The binder covers a mostly helical surface of the Cthe-2314-like HEPN domain-containing protein from Enterococcaceae, where a patch of leucines lies among charged and polar side chains.

Target sequence: MFKNSLMYFNEKTKVDEVKLLLQTYDQLDKEKDKNEIYGLEGKLITIMKERIYSRYLRVAKECLKLRNDNFGFMLMSVNCILIELFYQLENGIDKTNDHVSNNKIEDAFKVVIPKLNSDFNKKTGLSFYKDVRCKLIHQAQTNKNVALSNETPTMIYPYKAGGYTVYNPELFFYQIEKIYKELFDEALNQNNKLLKCNIIEKVRNIAFKG

Starting design, a minibinder of 64 residues: GVEDAIRLAARIYLGKESSEEGVRKLAEAAKRYPDNEQFQQLAALGYRAMSPENQRLFLRFLAQ

Folding the sequences together gives this model.
Amino acid sequence: MFKNSLMYFNEKTKVDEVKLLLQTYDQLDKEKDKNEIYGLEGKLITIMKERIYSRYLRVAKECLKLRNDNFGFMLMSVNCILIELFYQLENGIDKTNDHVSNNKIEDAFKVVIPKLNSDFNKKTGLSFYKDVRCKLIHQAQTNKNVALSNETPTMIYPYKAGGYTVYNPELFFYQIEKIYKELFDEALNQNNKLLKCNIIEKVRNIAFKG
Amino acid sequence: GVEDAIRLAARIYLGKESSEEGVRKLAEAAKRYPDNEQFQQLAALGYRAMSPENQRLFLRFLAQ
Repeated sequence: MFKNSLMYFNEKTKVDEVKLLLQTYDQLDKEKDKNEIYGLEGKLITIMKERIYSRYLRVAKECLKLRNDNFGFMLMSVNCILIELFYQLENGIDKTNDHVSNNKIEDAFKVVIPKLNSDFNKKTGLSFYKDVRCKLIHQAQTNKNVALSNETPTMIYPYKAGGYTVYNPELFFYQIEKIYKELFDEALNQNNKLLKCNIIEKVRNIAFKG
Repeated sequence: GVEDAIRLAARIYLGKESSEEGVRKLAEAAKRYPDNEQFQQLAALGYRAMSPENQRLFLRFLAQ
């Protein structure tokens, strides 16, 4: 019985359909049913891609159109969610949590932020986590000497006169969007088996755990 | 057995099987395994993925 059959995994696919596809995927013979397994892997990964794009990409793009002072904070909050989710997808992690010695939230930022710009490193990611992500989640603001602006020429801009570091939510979003496109292209078009497994594991965790 | 029926339903759902014989076999399996919830649900997804012509054939075969 499908007690939650009306819940949607993305705009088009119900959670119960995802569970059914996962159940079928798990039952198929790895040697005899290679074509069906490959097809189901592609379907499950596409369902995950559509979830991310419909929930975050569409909302973020509408925020960009509105040109409202508060949308920089909202967009950067979405960016932080996407960074954590990217790390979880890439590594097959159910959740990130600062209270567990592995899979820490800060590790997501130390790993993913450097992927956004060749000038960024692990230290850049740690600073972003402490000064942007932690403040946004707890106080809807950034650190004392950190500001957000879509008007800067670079993703991270030193505002010398004020002693501020300025982060550009729009430029961060474009790079985050780029690495998500690359992630799903790698999973769907480059036959990266480990990445496929990691993404499908995240799909499974969402479908069965919420 | 029902495992073969599940494979067929998956192939139809994925667009990898569209022949009249595949449609006939799915309808026969639907009658053979009326109480297998997984199969019935996957067959329903397969049906929705069919062309209108194959949907009409499926319903005809199901009614026989």

From the binder's first helix, Arg7 and Arg11 form salt bridges with target Asp33 and Glu36, while Tyr13 and Leu14 meet target Leu21 and Leu40. Its third helix runs past target Glu17, Leu20, Gln23, Thr24 and Gln27. All structures and outcomes here are computed rather than measured, with each edit judged by how a model rates the predicted interface. Each round makes one edit to the template, the best design so far.

## Round 1: position 41

Glutamine 41 to phenylalanine replaces a third-helix residue that rests against target Leu20. The calculation strongly disfavors the variant. The model cannot place it reliably, so there are no new contacts to interpret, but a rigid aromatic ring may be too bulky for this spot.

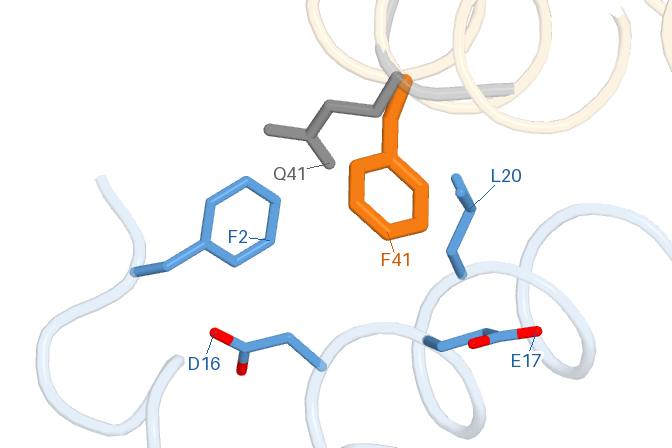
Glutamine 41 (gray) to phenylalanine (orange), overlaid on the template's pose, with target Phe2, Asp16, Glu17 and Leu20 in blue. Throughout, dashed lines are the polar contacts of just the one model drawn; only those that persist from model to model count as bonds in the text.

## Round 2: position 41

Glutamine 41 to glycine removes the same side chain from beside target Leu20. This design ranks far better and becomes the template.

Gly41 only grazes that leucine. Elsewhere, binder Tyr13 gains contact with target Leu40 but loses its hydrogen bond to target Glu17, binder Leu14 reaches target Lys43, and binder Leu42 leaves target Leu20. Glycine usually costs a helix some stability, but here the freed space may let the binder settle more snugly.

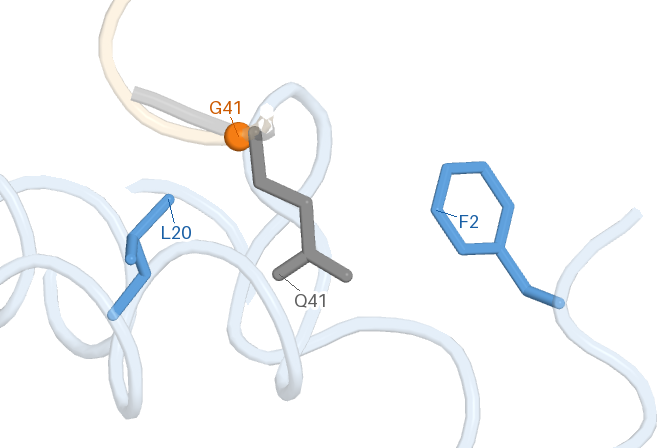
Glutamine 41 to glycine, with target Phe2 and Leu20.

## Round 3: position 16

Lysine 16 to methionine alters a loop residue that just brushes target Asn35. By the model, the variant is more likely to bind, and the edit is carried forward. Met16 lies against target Asn35 and Glu36. An uncharged side chain may settle there more readily than lysine, whose charged tip prefers to stay in water.

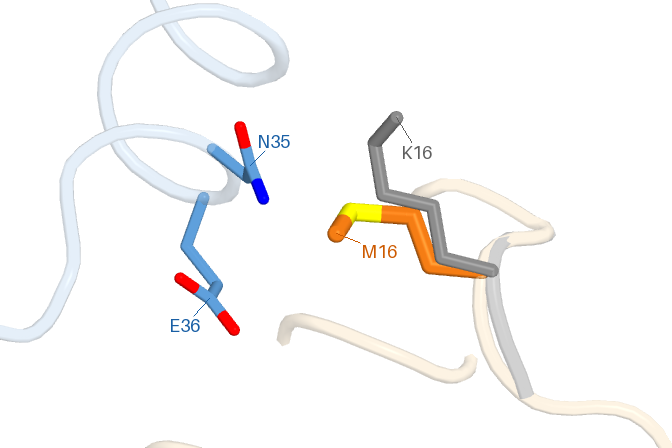
Lysine 16 to methionine, with target Asn35 and Glu36.

## Round 4: position 11

Arginine 11 to asparagine shortens a first-helix residue that leans on target Glu36 and forms a salt bridge with it. The design ranks worse, so Arg11 stays. Asn11 still touches the glutamate and donates a hydrogen bond to it, but a neutral amide is probably a poor substitute for an opposite charge.

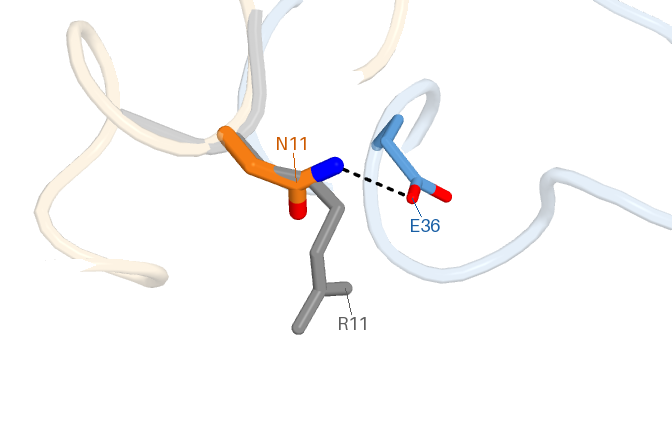
Arginine 11 to asparagine, with target Glu36.

## Round 5: position 48

Arginine 48 to histidine changes a third-helix residue that forms a salt bridge with target Glu17 in the template. The model makes binding far less likely, and the edit is dropped. His48 has no consistent partner on the target. Shorter and mostly uncharged at neutral pH, histidine probably lacks the reach and charge to hold the glutamate.

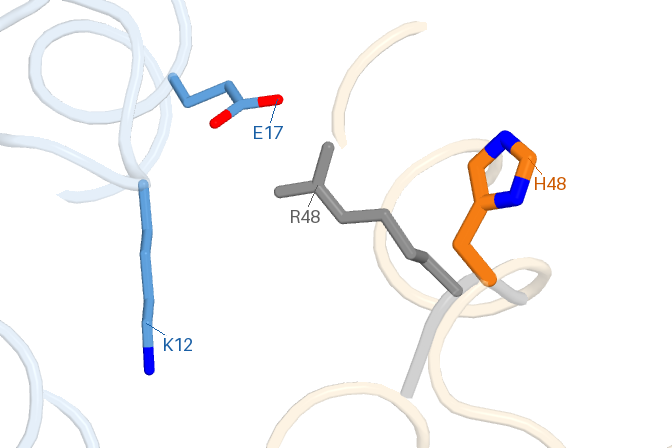
Arginine 48 to histidine, with target Lys12 and Glu17.

## Round 6: position 13

Tyrosine 13 to methionine replaces a first-helix ring that lies against target Leu21 and Lys43. The calculation disfavors the edit, and the template stands. Met13 touches the same residues, so the contacts alone do not explain the drop. A broad, rigid ring may cover this surface better than a thin, flexible chain.

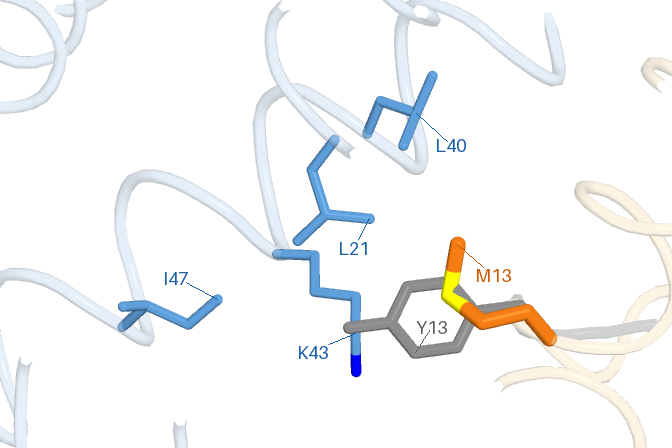
Tyrosine 13 to methionine, with target Leu21, Leu40, Lys43 and Ile47.

## Round 7: position 45

Leucine 45 to glutamate puts an acid on the third helix where leucine touches target Glu17. The variant ranks far worse and is set aside. No dependable arrangement of the complex emerges. Repulsion between the two glutamates is a likely cause, along with the cost of bringing a charge near the target's leucines.

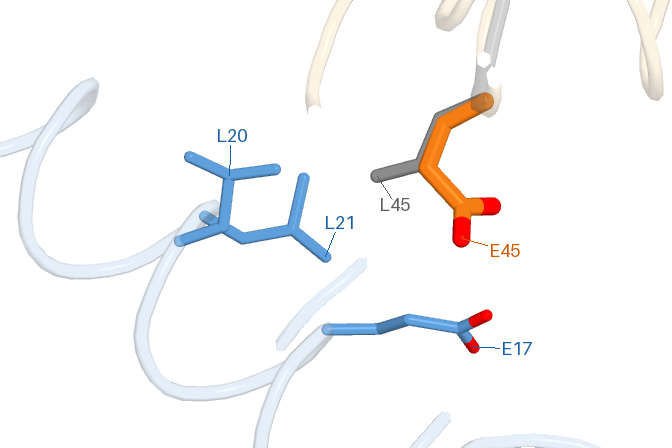
Leucine 45 to glutamate, overlaid on the template's pose, with target Glu17, Leu20 and Leu21.

## Round 8: position 3

Glutamate 3 to lysine reverses a charge early in the first helix, at a residue with no lasting target contact. The ranking hardly moves, and Glu3 is retained. Lysine finds no regular partner either, which suggests that the interface is largely indifferent to the sign of this charge.

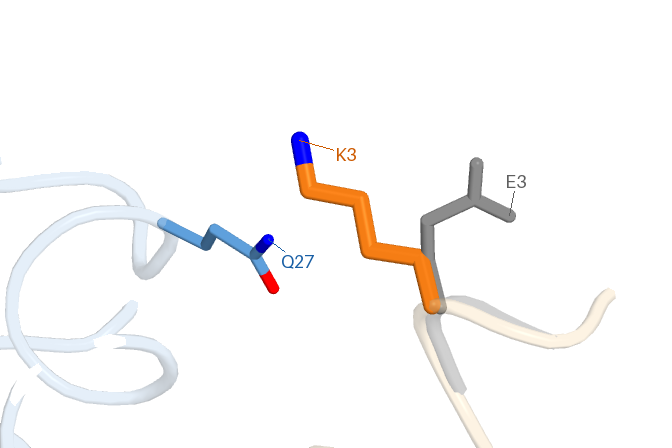
Glutamate 3 to lysine, with target Gln27.

## Round 9: position 42

Leucine 42 to tyrosine enlarges a third-helix side chain that sits against target Thr24. This variant is far less likely to bind, by the model, so Leu42 remains. The binder's placement becomes uncertain. As with phenylalanine at the neighboring position, the ring may need more room than the interface offers.

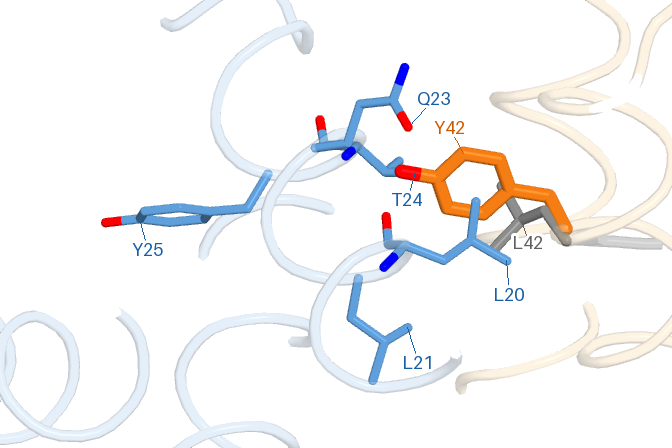
Leucine 42 to tyrosine, overlaid on the template's pose, with target Leu20, Leu21, Gln23, Thr24 and Tyr25.

## Round 10: position 14

Leucine 14 to lysine adds a charge at a first-helix position nestled among target Glu36, Gly39, Leu40 and Lys43. The edit is heavily disfavored by the calculation and is not kept.

The binder adopts a different pose, in which Lys14 has no stable target contact. A glycine such as target Gly39 leaves a hollow on a helix that a leucine can fill. Lysine would probably have to bury its charge there, close to the like charge of target Lys43.

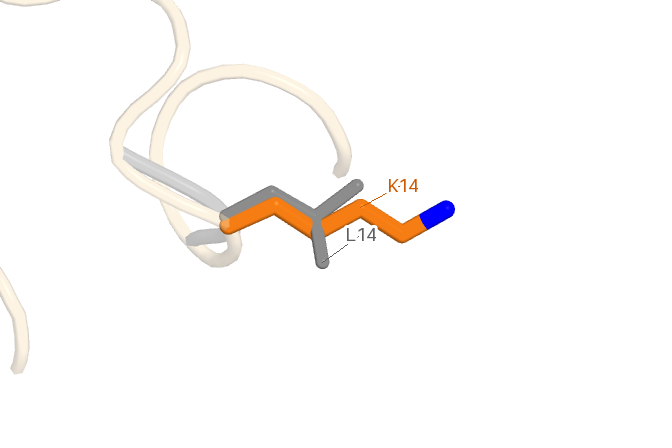
Leucine 14 to lysine, with the old binder overlaid on the new pose and no target residue near enough to draw.

## Round 11: position 6

Isoleucine 6 to serine changes a first-helix residue that only skims target Thr24 and Gln27. The design ranks far worse, leaving the template unchanged.

Ser6 makes no sustained target contact, and the binder shifts. Its Gln38 loses both a contact with target Gln23 and a hydrogen bond to target Thr24. The isoleucine may brace the binder's helices, showing how a residue can matter by positioning others.

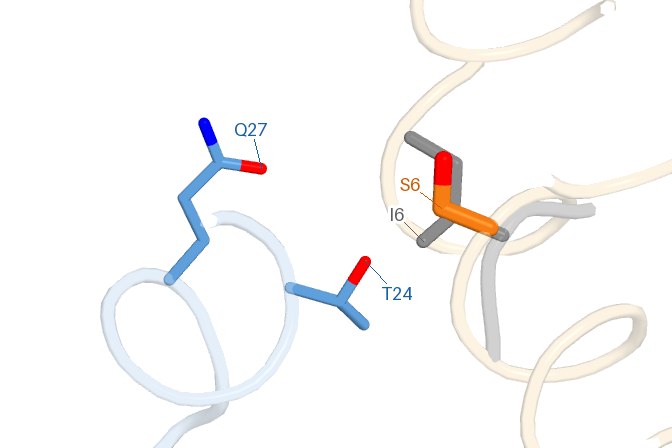
Isoleucine 6 to serine, with target Thr24 and Gln27.

## Round 12: position 48

Arginine 48 to lysine exchanges the salt-bridge partner of target Glu17 for another basic residue. The calculation has no clear preference, so Arg48 stays. Lys48 forms the same bridge. Taken with the histidine result, this suggests that the position needs a positive charge on a long side chain.

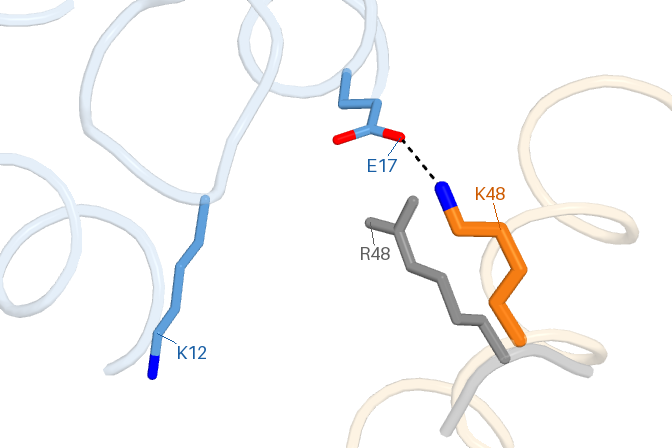
Arginine 48 to lysine, with target Lys12 and Glu17.

## Round 13: position 10

Alanine 10 to valine enlarges a first-helix residue in glancing contact with target Thr24. The calculation favors the edit, and it joins the template.

Val10 fits against target Glu36 and Leu40, and binder Leu42 regains contact with target Leu20. Although valine suits a helix less well than alanine, its extra methyl groups appear to fill spare space and extend the hydrophobic contact.

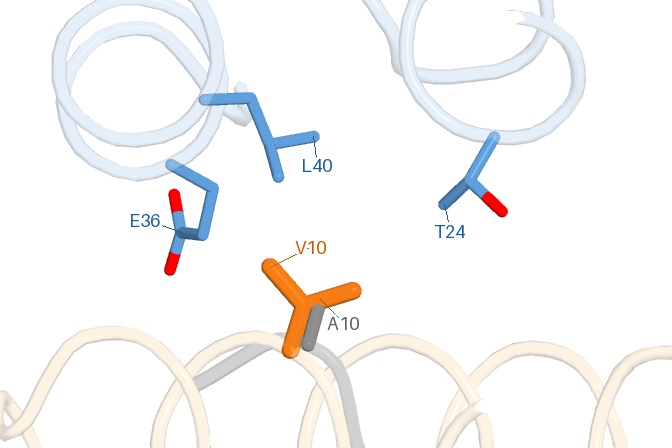
Alanine 10 to valine, with target Thr24, Glu36 and Leu40.

## Round 14: position 25

Lysine 25 to glutamine removes a charge from the second helix, where the lysine has no regular target partner. By the model, binding is about as likely as before, and the edit is not adopted. Gln25 also stays clear of the target, which probably explains the indifference.

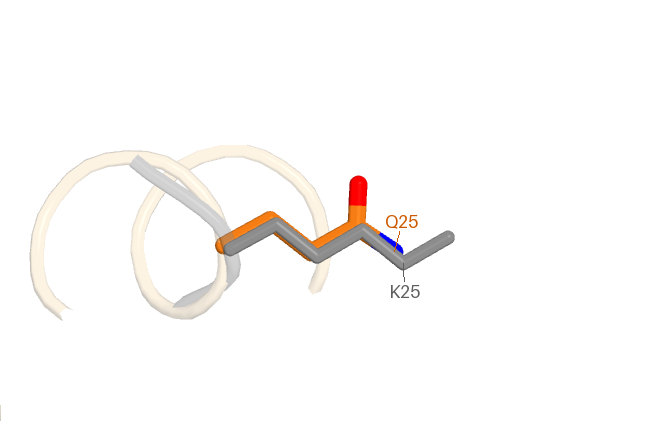
Lysine 25 to glutamine, with no target residue near enough to draw.

## Round 15: position 13

Tyrosine 13 to glutamate substitutes an acid for the ring, which now touches target Leu21, Leu40 and Lys43. The variant ranks worse, and tyrosine is kept.

Glu13 forms a salt bridge with target Lys43 but gives up the leucines, and binder Leu14 loses its contact with that lysine. The new charge pair apparently does not repay the lost hydrophobic packing.

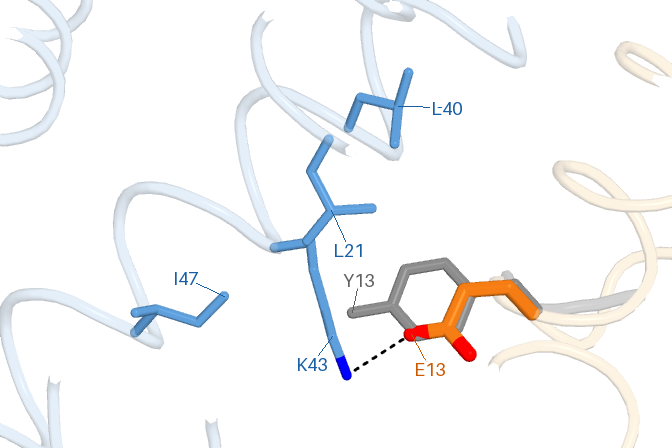
Tyrosine 13 to glutamate, with target Leu21, Leu40, Lys43 and Ile47.

## Round 16: position 37

Glutamate 37 to arginine reverses the charge of a third-helix residue that scarcely reaches target Met1. The two designs rank about equally, and the template stands. Arg37 makes no persistent target contact, so this position on the rim seems to contribute little with either charge.

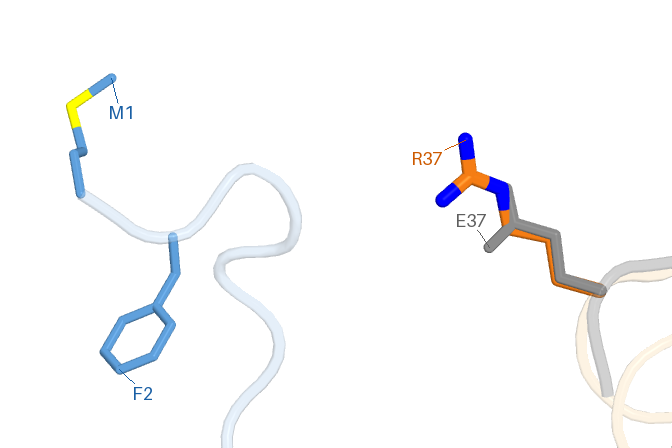
Glutamate 37 to arginine, with target Met1 and Phe2.

## Round 17: position 13

Tyrosine 13 to aspartate places a short acid where the ring meets target Leu21, Leu40 and Lys43. The calculation disfavors this edit by a wide margin, and it is discarded.

The model finds no trustworthy placement for the binder. Aspartate presumably sacrifices the same packing as glutamate and, being one carbon shorter, may also struggle to pair with target Lys43.

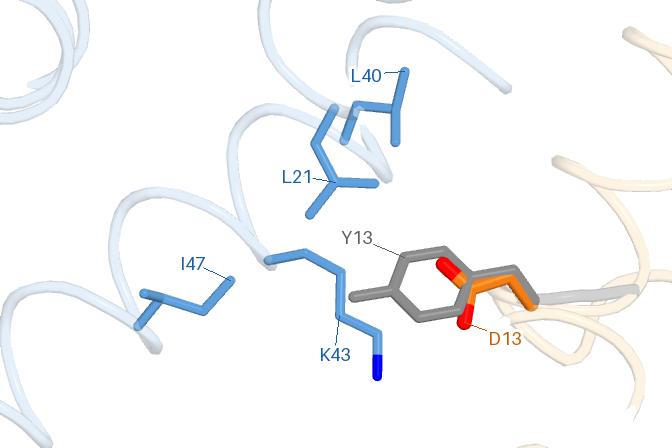
Tyrosine 13 to aspartate, overlaid on the template's pose, with target Leu21, Leu40, Lys43 and Ile47.

## Round 18: position 16

Methionine 16 to glutamine puts a polar amide in the loop, where methionine lies along target Asn35 and Glu36. The ranking is essentially unchanged, and Met16 stays.

Gln16 rests on target Asn35 and forms a hydrogen bond to its backbone, perhaps offsetting the lost contact with target Glu36. An uncharged side chain of this length seems sufficient, whether hydrophobic or polar.

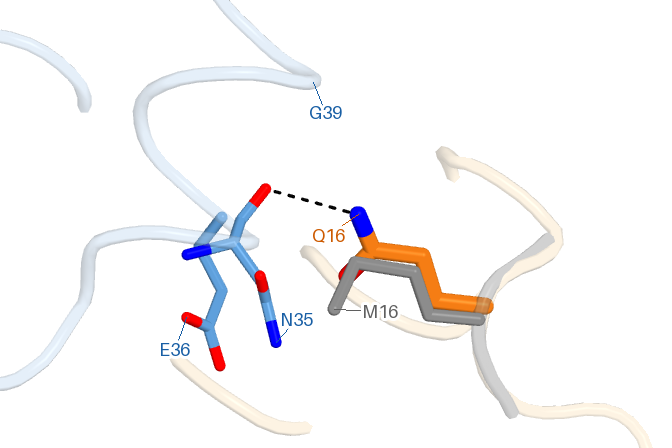
Methionine 16 to glutamine, with target Asn35, Glu36 and Gly39.

## The final design and the target's preferences

The best design of the series carries glutamine 41 to glycine, lysine 16 to methionine and alanine 10 to valine. It ranks far better than the start, and its interface is predicted with confidence.

Final sequence: GVEDAIRLAVRIYLGMESSEEGVRKLAEAAKRYPDNEQFQGLAALGYRAMSPENQRLFLRFLAQ

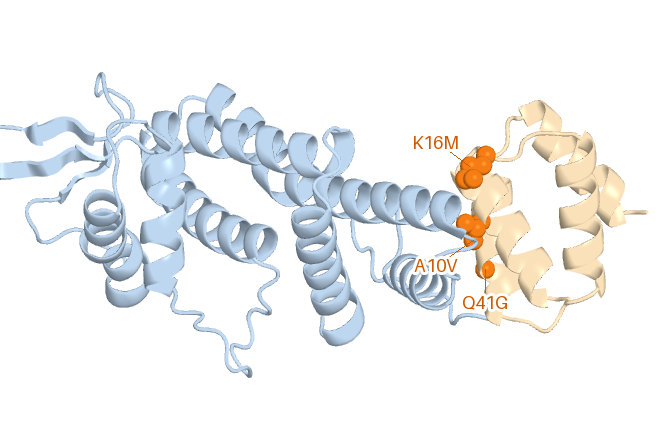
The whole final complex, with the target in pale blue, the binder in pale orange and the side chains that differ from the start as orange spheres.

The predictions favor a binder that covers the target's leucines with closely fitted, largely nonpolar side chains. On the first helix, Val10, Tyr13 and Leu14 converge on target Leu40, with the aromatic ring preferred to every replacement tried at position 13. On the third, Leu42 meets target Leu20 and Thr24, and Leu45 meets target Glu17 and Leu21. Position 41 does best with glycine, and Ile6 appears to support the whole arrangement.

Around this center, the predictions favor long, positive side chains facing the target's acids: arginine at position 11 for Glu36, and arginine or lysine at position 48 for Glu17. Methionine or glutamine at position 16 suits target Asn35. Binder Arg7 pairs with target Asp33, and binder Gln38 forms hydrogen bonds to target Thr24 and Gln27, though no edit tests either.

By the model, the choices to avoid in the binder are aromatic bulk at positions 41 and 42, acids at 13 and 45, lysine at 14, serine at 6, and shorter, neutral residues at 11 and 48. Positions 3, 25 and 37 tolerate the charge changes tried.